The starting design is a 77-residue, four-helix minibinder, modelled with its first two helices lying against sulfiredoxin from Pterygota, the winged insects.

Target sequence: MNNISKRLSLITRFIFINKSTVISRMNCDMTSIHSSQDAEIHDVPMNILLRPFPPDVNDEKVASLMETLSNPKTESLVPPIDVLWITGREGGDYYYSFGGCHRYTAHRRLGRHTIKAKLIKSTITDLRTYLGNSTPDLK

Starting design: NYLQRFYNEFDEENPDESFSEKFFIFKNFRELVDEIREELGGGEADEEIEQLMEFFRYLFRNKSFEEIKEILDEILQ

This is the structural model for those sequences.
């Protein structure tokens, strides 16, 4: 049995076992508190963001975020997006964003010029994880 | 594309999670997808990748990131 067949069999068994567990679930104590390292948070111009993935948004979620962003008392509840900050081989700076479709779309629909972002110093190898063979030569 | 769908869904459900943990999960998903495509042809690969996405959806909704790391380590042995 090859490695992929073994892995797929384990996954199938895991799904079967967890369907039974879901039926018997009574209480959730799934408080996952991760105090991860924080990248610096910045107000990033939206026009410098490179977003290669097509948008996939639910209009109701976008509308809800727009309401939250428009209220000064709740605006801070919207988390910053993650942005990969990559320095190219000739010193250029590139700002890639792959997630935060609803947050990004909400900012665009409100006509915002900036968005709060965690700038994460990243490499071309990190970018290749997202883009594969489509990864451009960043100068 | 499966990678785009997975990352968009995963990031949206975990907007506050540390980037390094999200990246670890995404990298493992991509590696498993690549392995499935190398071992299986067309339609068979697509069916297995959809099952893999269902598996990762279950993990994100029901397990902590530490538990997910342990489960993925077991699968990759």
């Amino acid at each position: 049995m090859n490695n992929i067949s073994k892995r797929l069999s384990l996954i199938t068994r895991f799904i079967f076992i967890n369907k039974s567990t879901v039926i018997s679930r009574m209480n959730c104590d799934m408080t996952s508190i991760h105090s991860s390292q924080d990248a610096e948070i910045h107000d990033v111009p939206m026009n410098i963001l490179l977003r290669p993935f097509p948008p996939d948004v639910n209009d109701e979620k976008v509308a809800s975020l727009m309401e939250t962003l428009s209220n000064p008392k709740t605006e801070s509840l919207v988390p910053p997006i993650d942005v990969l900050w990559i320095t190219g081989r000739e010193g250029g700076d590139y700002y890639y964003s792959f997630g935060g479709c609803h947050r990004y779309t909400a900012h665009r629909r409100l006509g915002r010029h900036t968005i709060k972002a965690k700038l994460i110093k990243s490499t071309i190898t990190d970018l290749r994880t997202y883009l594969g063979n489509s990864t451009p030569d960043l100068k | 594309n499966y990678l785009q769908r997975f990352y968009n869904e995963f990031d949206e459900e975990n907007p506050d999670e540390s980037f390094s943990e999200k990246f670890f999960i995404f990298k493992n998903f991509r590696e498993l997808v690549d392995e499935i495509r190398e071992e299986l042809g067309g339609g068979e690969a697509d069916e297995e990748i959809e099952q893999l996405m269902e598996f990762f959806r279950y993990l994100f909704r029901n397990k902590s990131f530490e538990e997910i790391k342990e489960i993925l380590d077991e699968i990759l042995q």

On binder helix 1, Gln4 and Tyr7 rest against the target's Phe53, and Tyr7 also meets Phe98, Gly99 and Tyr130. The binder's Asp11 forms a salt bridge with target Arg103, while its Glu12 pairs with Lys61 and hydrogen-bonds to His102. Pro15 and Asp16, in the binder's next loop, cover target Pro79. Helix 2 sets Phe19, Phe23 and Phe26 along a surface running from the target's Leu84 and Ile120 to Thr129 and Tyr130. From helix 3, Leu52 and Phe55 reach Ile11 in the target's N-terminal helix.

All structures and effects on binding described here are computed, and none comes from an experiment. Each candidate is built from and compared with the template, the best design so far, which is initially the starting design.

E21I + L32F is predicted to impair binding. Neither Glu21 nor Leu32, both in binder helix 2, has a steady target contact, and the candidate cannot be placed reliably. Losing a charge and enlarging a hydrophobic side chain might disturb the binder itself, but the contacts offer no explanation.

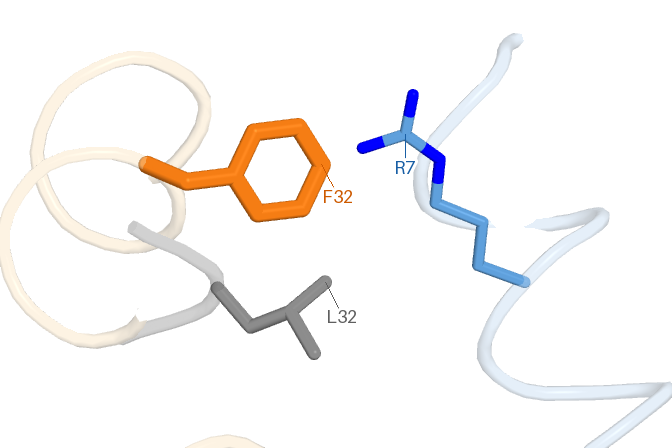
L32F near target Arg7, with the candidate laid onto the template's pose; in the close-ups, old side chains are gray, new ones orange and target residues blue. In every panel, a dashed line is a polar contact in that particular model; the text counts only contacts that most of the models share.

With E17D + E48Y, predicted affinity stays about level. Binder loop position 17 remains out of contact, while Tyr48 in helix 3 finds target Leu8, which the glutamate did not engage. The pose shifts, bringing the binder's Ile36, Ile75 and Leu76 to the target's Leu8, Ile11 and Arg7, respectively. These additions bring no clear gain, and the template stays.

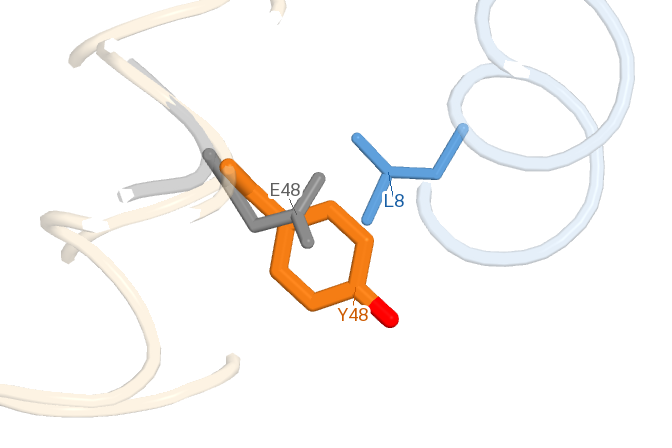
E48Y and the target's Leu8.

E21Y is expected to hurt. The binder's Glu21 has no lasting contact to lose, yet with tyrosine there the binding pose becomes uncertain. Both changes tried here so far replace an acid with a more hydrophobic residue, which suggests that the glutamate matters indirectly, perhaps through the binder's charge or local structure.

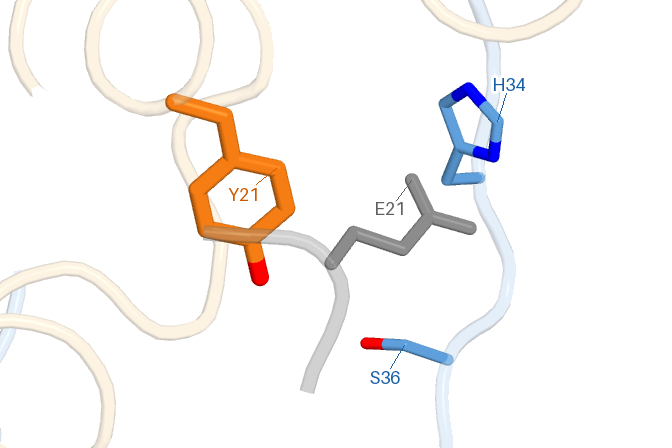
E21Y near target His34 and Ser36, with the candidate laid onto the template's pose.

Predicted affinity decreases with F23L + S64N. The binder's Phe23 lies against target Asp126, Thr129 and Tyr130, whereas Ser64 sits in a loop without a steady contact. No dependable pose emerges. Leucine probably covers this patch less fully than an aromatic ring, although the loop change may contribute.

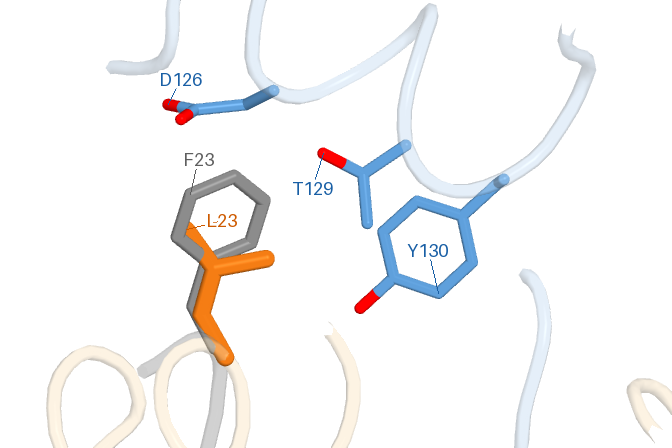
F23L with target Asp126, Thr129 and Tyr130.

N62V + E74Q is predicted to destabilize the complex. Neither position, in binder helices 3 and 4 respectively, holds the target in the template, and the candidate's placement is unreliable. A β-branched valine may suit the end of helix 3 poorly, but the contacts leave the cause open.

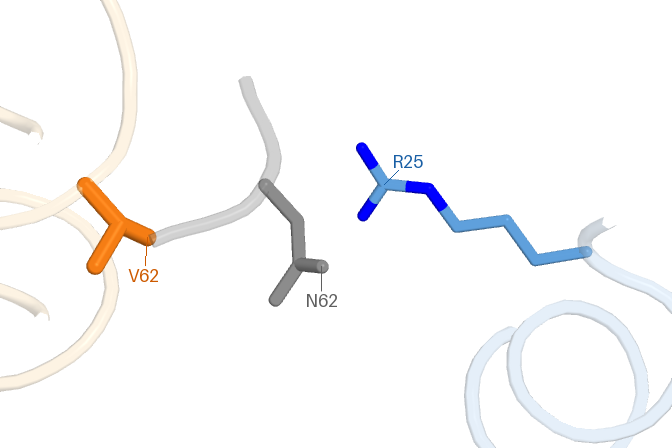
N62V near target Arg25, with the candidate laid onto the template's pose.

N8W + S18L is expected to hurt binding. The binder's Asn8 grazes target Phe53, Pro54, Phe98 and Cys101, and its loop residue Ser18 just reaches Ser36. With both enlarged, the model finds no convincing arrangement. Tryptophan may be too bulky for the space beside helix 1, though the leucine could also be responsible.

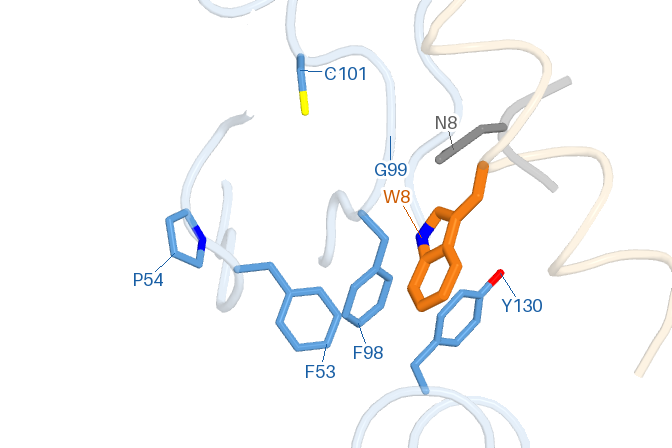
N8W among target Phe53, Pro54, Phe98, Gly99, Cys101 and Tyr130.

S18P is predicted to stabilize the complex, and it becomes the template. Proline gives up the serine's faint contact with target Ser36 and makes no steady one of its own. The pose shifts, so that binder Leu76 meets target Arg7 and binder Tyr7 leaves Phe53. Since proline restricts the backbone, a plausible reading is that it steadies the loop leading into helix 2 and its phenylalanines.

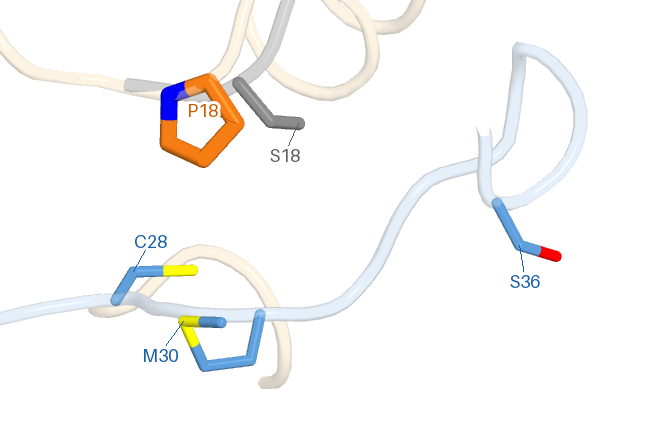
S18P with the target's Cys28, Met30 and Ser36.

R30F + F60P is predicted to impair binding severely, and no trustworthy pose remains. The binder's Arg30 donates a hydrogen bond to the backbone of target Thr129, which a phenylalanine side chain cannot do. Phe60 has no steady target contact, but a proline there is likely to disrupt binder helix 3. Either could account for the loss.

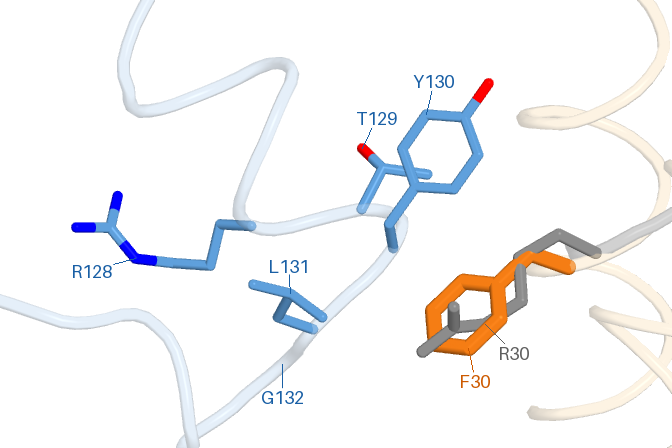
R30F beside target Arg128, Thr129, Tyr130, Leu131 and Gly132.

For E54N + K63Y, predicted affinity decreases sharply. Glu54 in binder helix 3 does not engage the target, and Lys63 in the following loop only brushes target Arg25. The candidate's position on the target is uncertain. Two charges are removed, but such sparse contacts do not explain so large an effect.

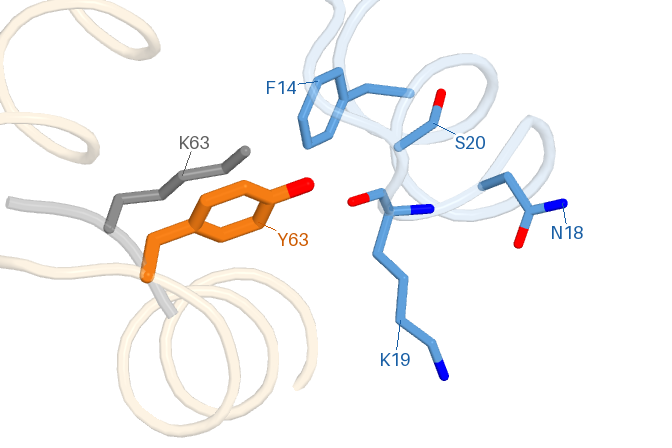
K63Y with target Phe14, Asn18, Lys19 and Ser20.

Y7M + S20Y is predicted to destabilize the complex. At binder position 7, methionine keeps the tyrosine's contacts with target Phe98 and Tyr130 but loses Gly99. The binder's new Tyr20 lies against His34 and Gln37, where serine only skimmed Ile33. The pose moves, and binder Leu76 parts from target Arg7. A flat ring may fit over Gly99 better than a flexible chain, but the two changes are not separated.

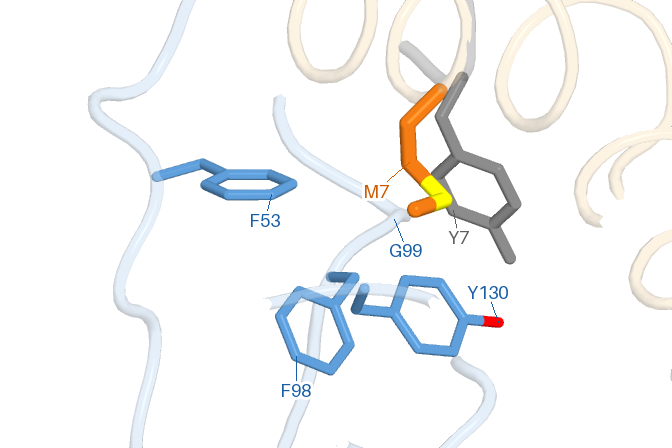
Y7M with the target's Phe53, Phe98, Gly99 and Tyr130.

K63Y alone is expected to hurt substantially. The tyrosine trades lysine's slight contact with target Arg25 for one with Phe14, and binder Tyr58 now rests against target Lys19 and hydrogen-bonds to its backbone. These seemingly favorable contacts do not explain the decline. On this template, K63Y is enough to produce a large predicted loss without E54N.

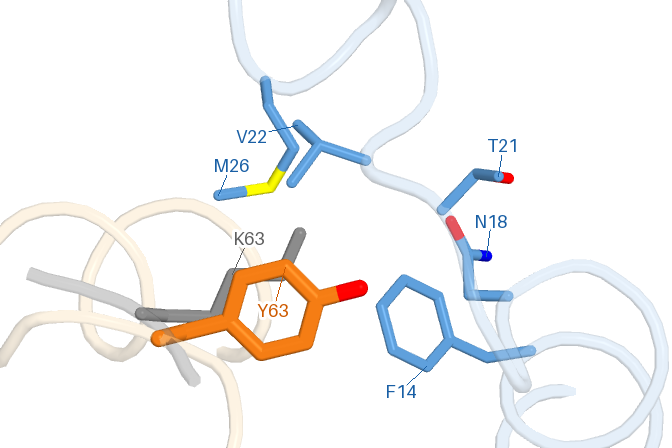
K63Y with target Phe14, Asn18, Thr21, Val22 and Met26.

D16E + E17M is predicted to improve binding greatly, and both changes enter the template. The binder's Glu16 lies on target Pro79 as the aspartate did, and Met17, like the glutamate before it, has no steady partner. The contacts therefore reveal little. The longer side chain at 16 may cover the proline better, or removing a charge at 17 may relieve repulsion within this acidic loop.

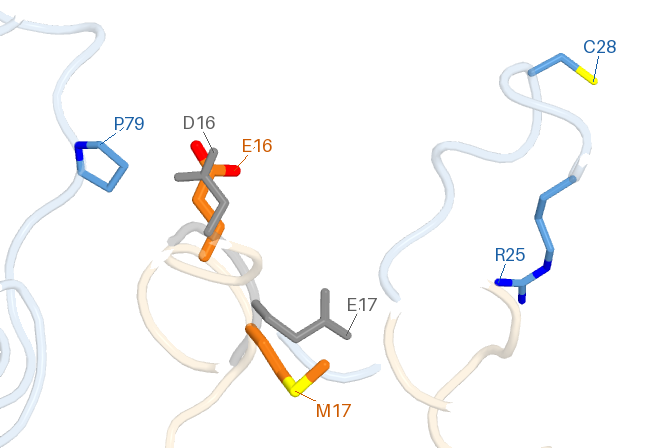
D16E and E17M with the target's Arg25, Cys28 and Pro79.

Predicted affinity decreases steeply with E16G + E21K. Glycine at binder position 16 loses the contact with target Pro79, Lys21 is as unengaged as Glu21 was, and the pose shifts. Glycine may also loosen the loop. However, every candidate that replaces Glu21 has fared worse, so the charge reversal may share the blame.

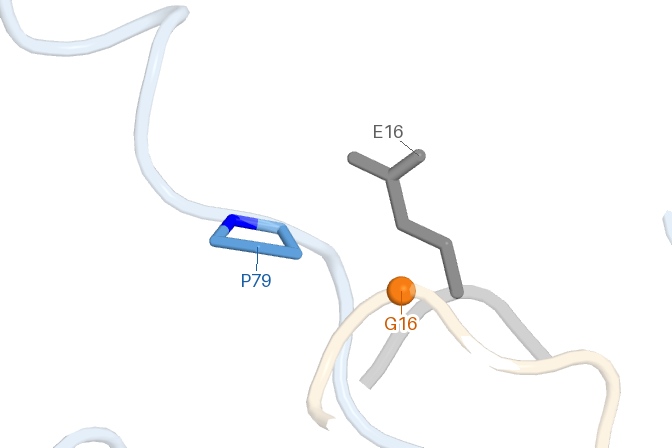
E16G and target Pro79.

Q4E + E12D is expected to help, and the pair is carried forward. The binder's Glu4 keeps the glutamine's contact with target Phe53 and adds Pro54. Its Asp12 retains the hydrogen bond to His102, with less packing against that ring, and restores the salt bridge to Lys61 that Glu12 no longer makes in the template. As the pose adjusts, binder Asn8 hydrogen-bonds to the backbone of target Pro54 and meets Cys101, while a hydrogen bond from binder Leu76's backbone to Arg7 is lost. Helix 1 appears better seated, though neither change can be credited alone.

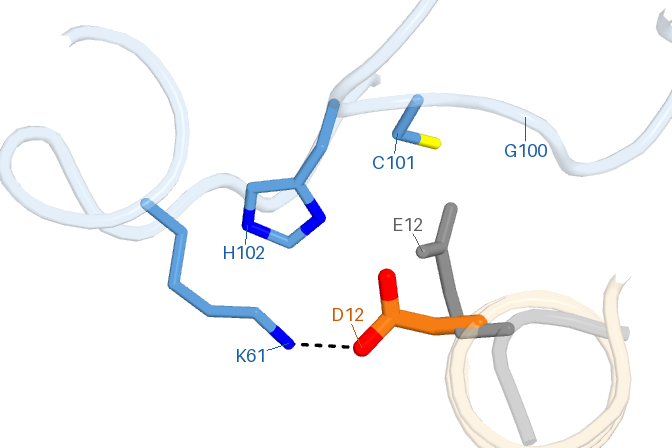
E12D with target Lys61, Gly100, Cys101 and His102.

D12Q + E48W is predicted to destabilize the complex markedly. Neutral Gln12 in the binder gives up the salt bridge to target Lys61 and the hydrogen bond to His102, instead leaning on His102 and bonding to the backbone of Asp56. Trp48 rests on target Leu8, which the glutamate only grazed. The pose shifts, separating binder Asn8 from Cys101 and binder Pro15 from Pro79. Because tyrosine at 48 was tolerated earlier, the missing charge at 12 is the likelier cause, although tryptophan is bulkier.

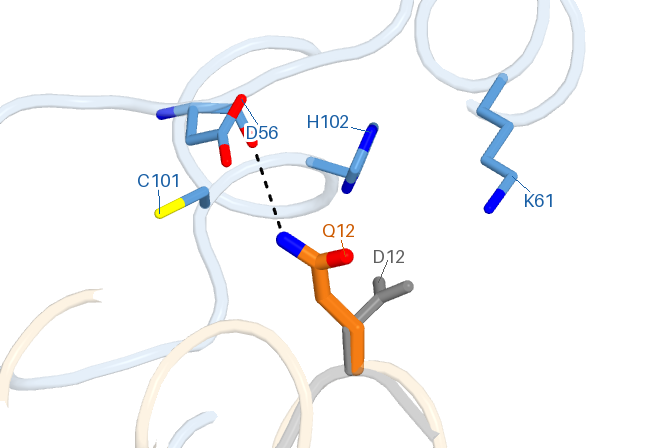
D12Q with target Asp56, Lys61, Cys101 and His102.

K69R is expected to make little difference, and the template is kept. This change in binder helix 4 preserves the positive charge, and neither side chain holds the target. A shift in pose recovers the hydrogen bond between binder Leu76's backbone and target Arg7, with no evident benefit.

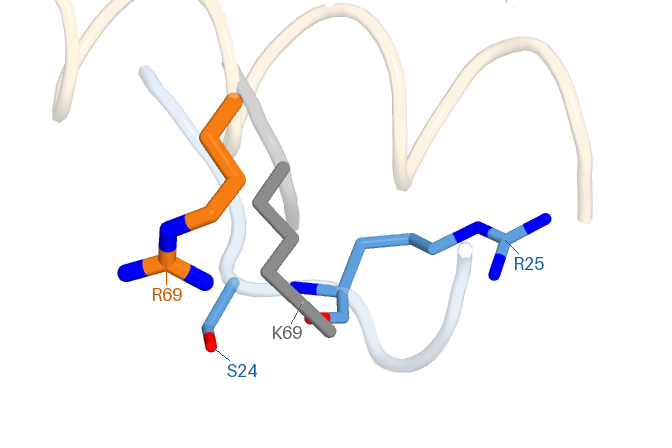
K69R near the target's Ser24 and Arg25.

L40Y leaves predicted affinity essentially unchanged and is not adopted. The binder's loop leucine has no steady contact, whereas tyrosine reaches target Leu8. Binder Leu59 also meets target Phe14, and binder Leu76 engages Arg7 through packing and a backbone hydrogen bond. Again, extra contact with the target's N-terminal helix seems to count for little.

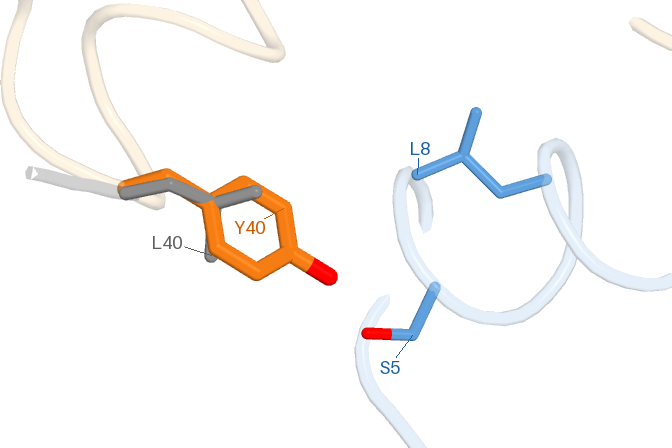
L40Y with target Ser5 and Leu8.

L52V + K63Y is predicted neither to improve nor to impair binding appreciably, so the template stands. The binder's Leu52 by now only skims target Ile11, and valine lightly touches both Leu8 and Ile11. Tyr63 replaces an unengaged lysine and meets target Phe14, as do binder Leu59 and Ile75, while binder Leu76 contacts Arg7. The earlier penalty for K63Y does not recur, so it seems to depend on context: either Val52 or the changes adopted since could offset it.

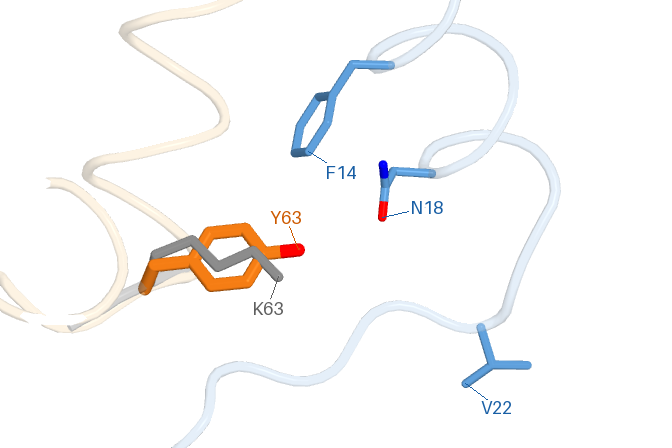
K63Y with target Phe14, Asn18 and Val22.

The best design overall is the one reached with Q4E + E12D, carrying Q4E + E12D + D16E + E17M + S18P relative to the start. It is predicted to bind far better than the starting design, and its interface is modelled with confidence.

Final design: NYLERFYNEFDDENPEMPFSEKFFIFKNFRELVDEIREELGGGEADEEIEQLMEFFRYLFRNKSFEEIKEILDEILQ

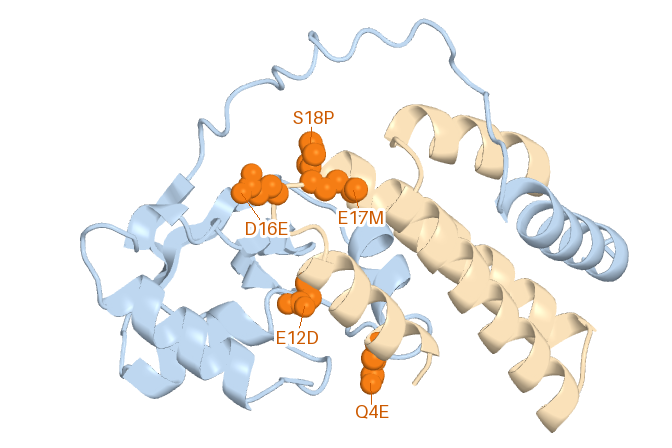
The whole final complex, with the target pale blue, the binder pale orange and the side chains that differ from the start as orange spheres.

For this target, the predictions favor a binder whose first helix combines an aromatic ring with well-placed acids. Tyr7 covers the target's Phe98 and Gly99 and hydrogen-bonds to Tyr130. Asp11 pairs with target Arg103 and bonds to the Gly100 backbone, despite lying near the like-charged Asp82, and Asp12 serves Lys61 and His102. Glu4 and the compact, polar Asn8 fit the stretch around target Pro54. In the binder's following loop, the favored arrangement has Pro15 and Glu16 over target Pro79, then Met17 and Pro18, which seem to act indirectly.

Binder helix 2 supplies the broad hydrophobic face, with Phe19 at target Leu84 and Ile120, and Phe23 and Phe26 at Thr129 and Tyr130. Two basic binder residues flank it: Lys22 pairs with target Asp82, and Arg30 bonds to the Thr129 backbone. The binder's Ile36, Gln51, Phe55 and Ile75 meet the target's N-terminal helix, but adding aromatic contacts there brings no predicted gain.

The predictions argue against replacing the binder's Glu21, even though it makes no steady contact, and counsel caution with tyrosine at 63. Less firmly, because these changes come in pairs, they disfavor losing the rings at binder positions 7 and 23, the acid at 12, the side chain at 16 or the arginine at 30, as well as putting a bulky residue at 8 or a proline within helix 3.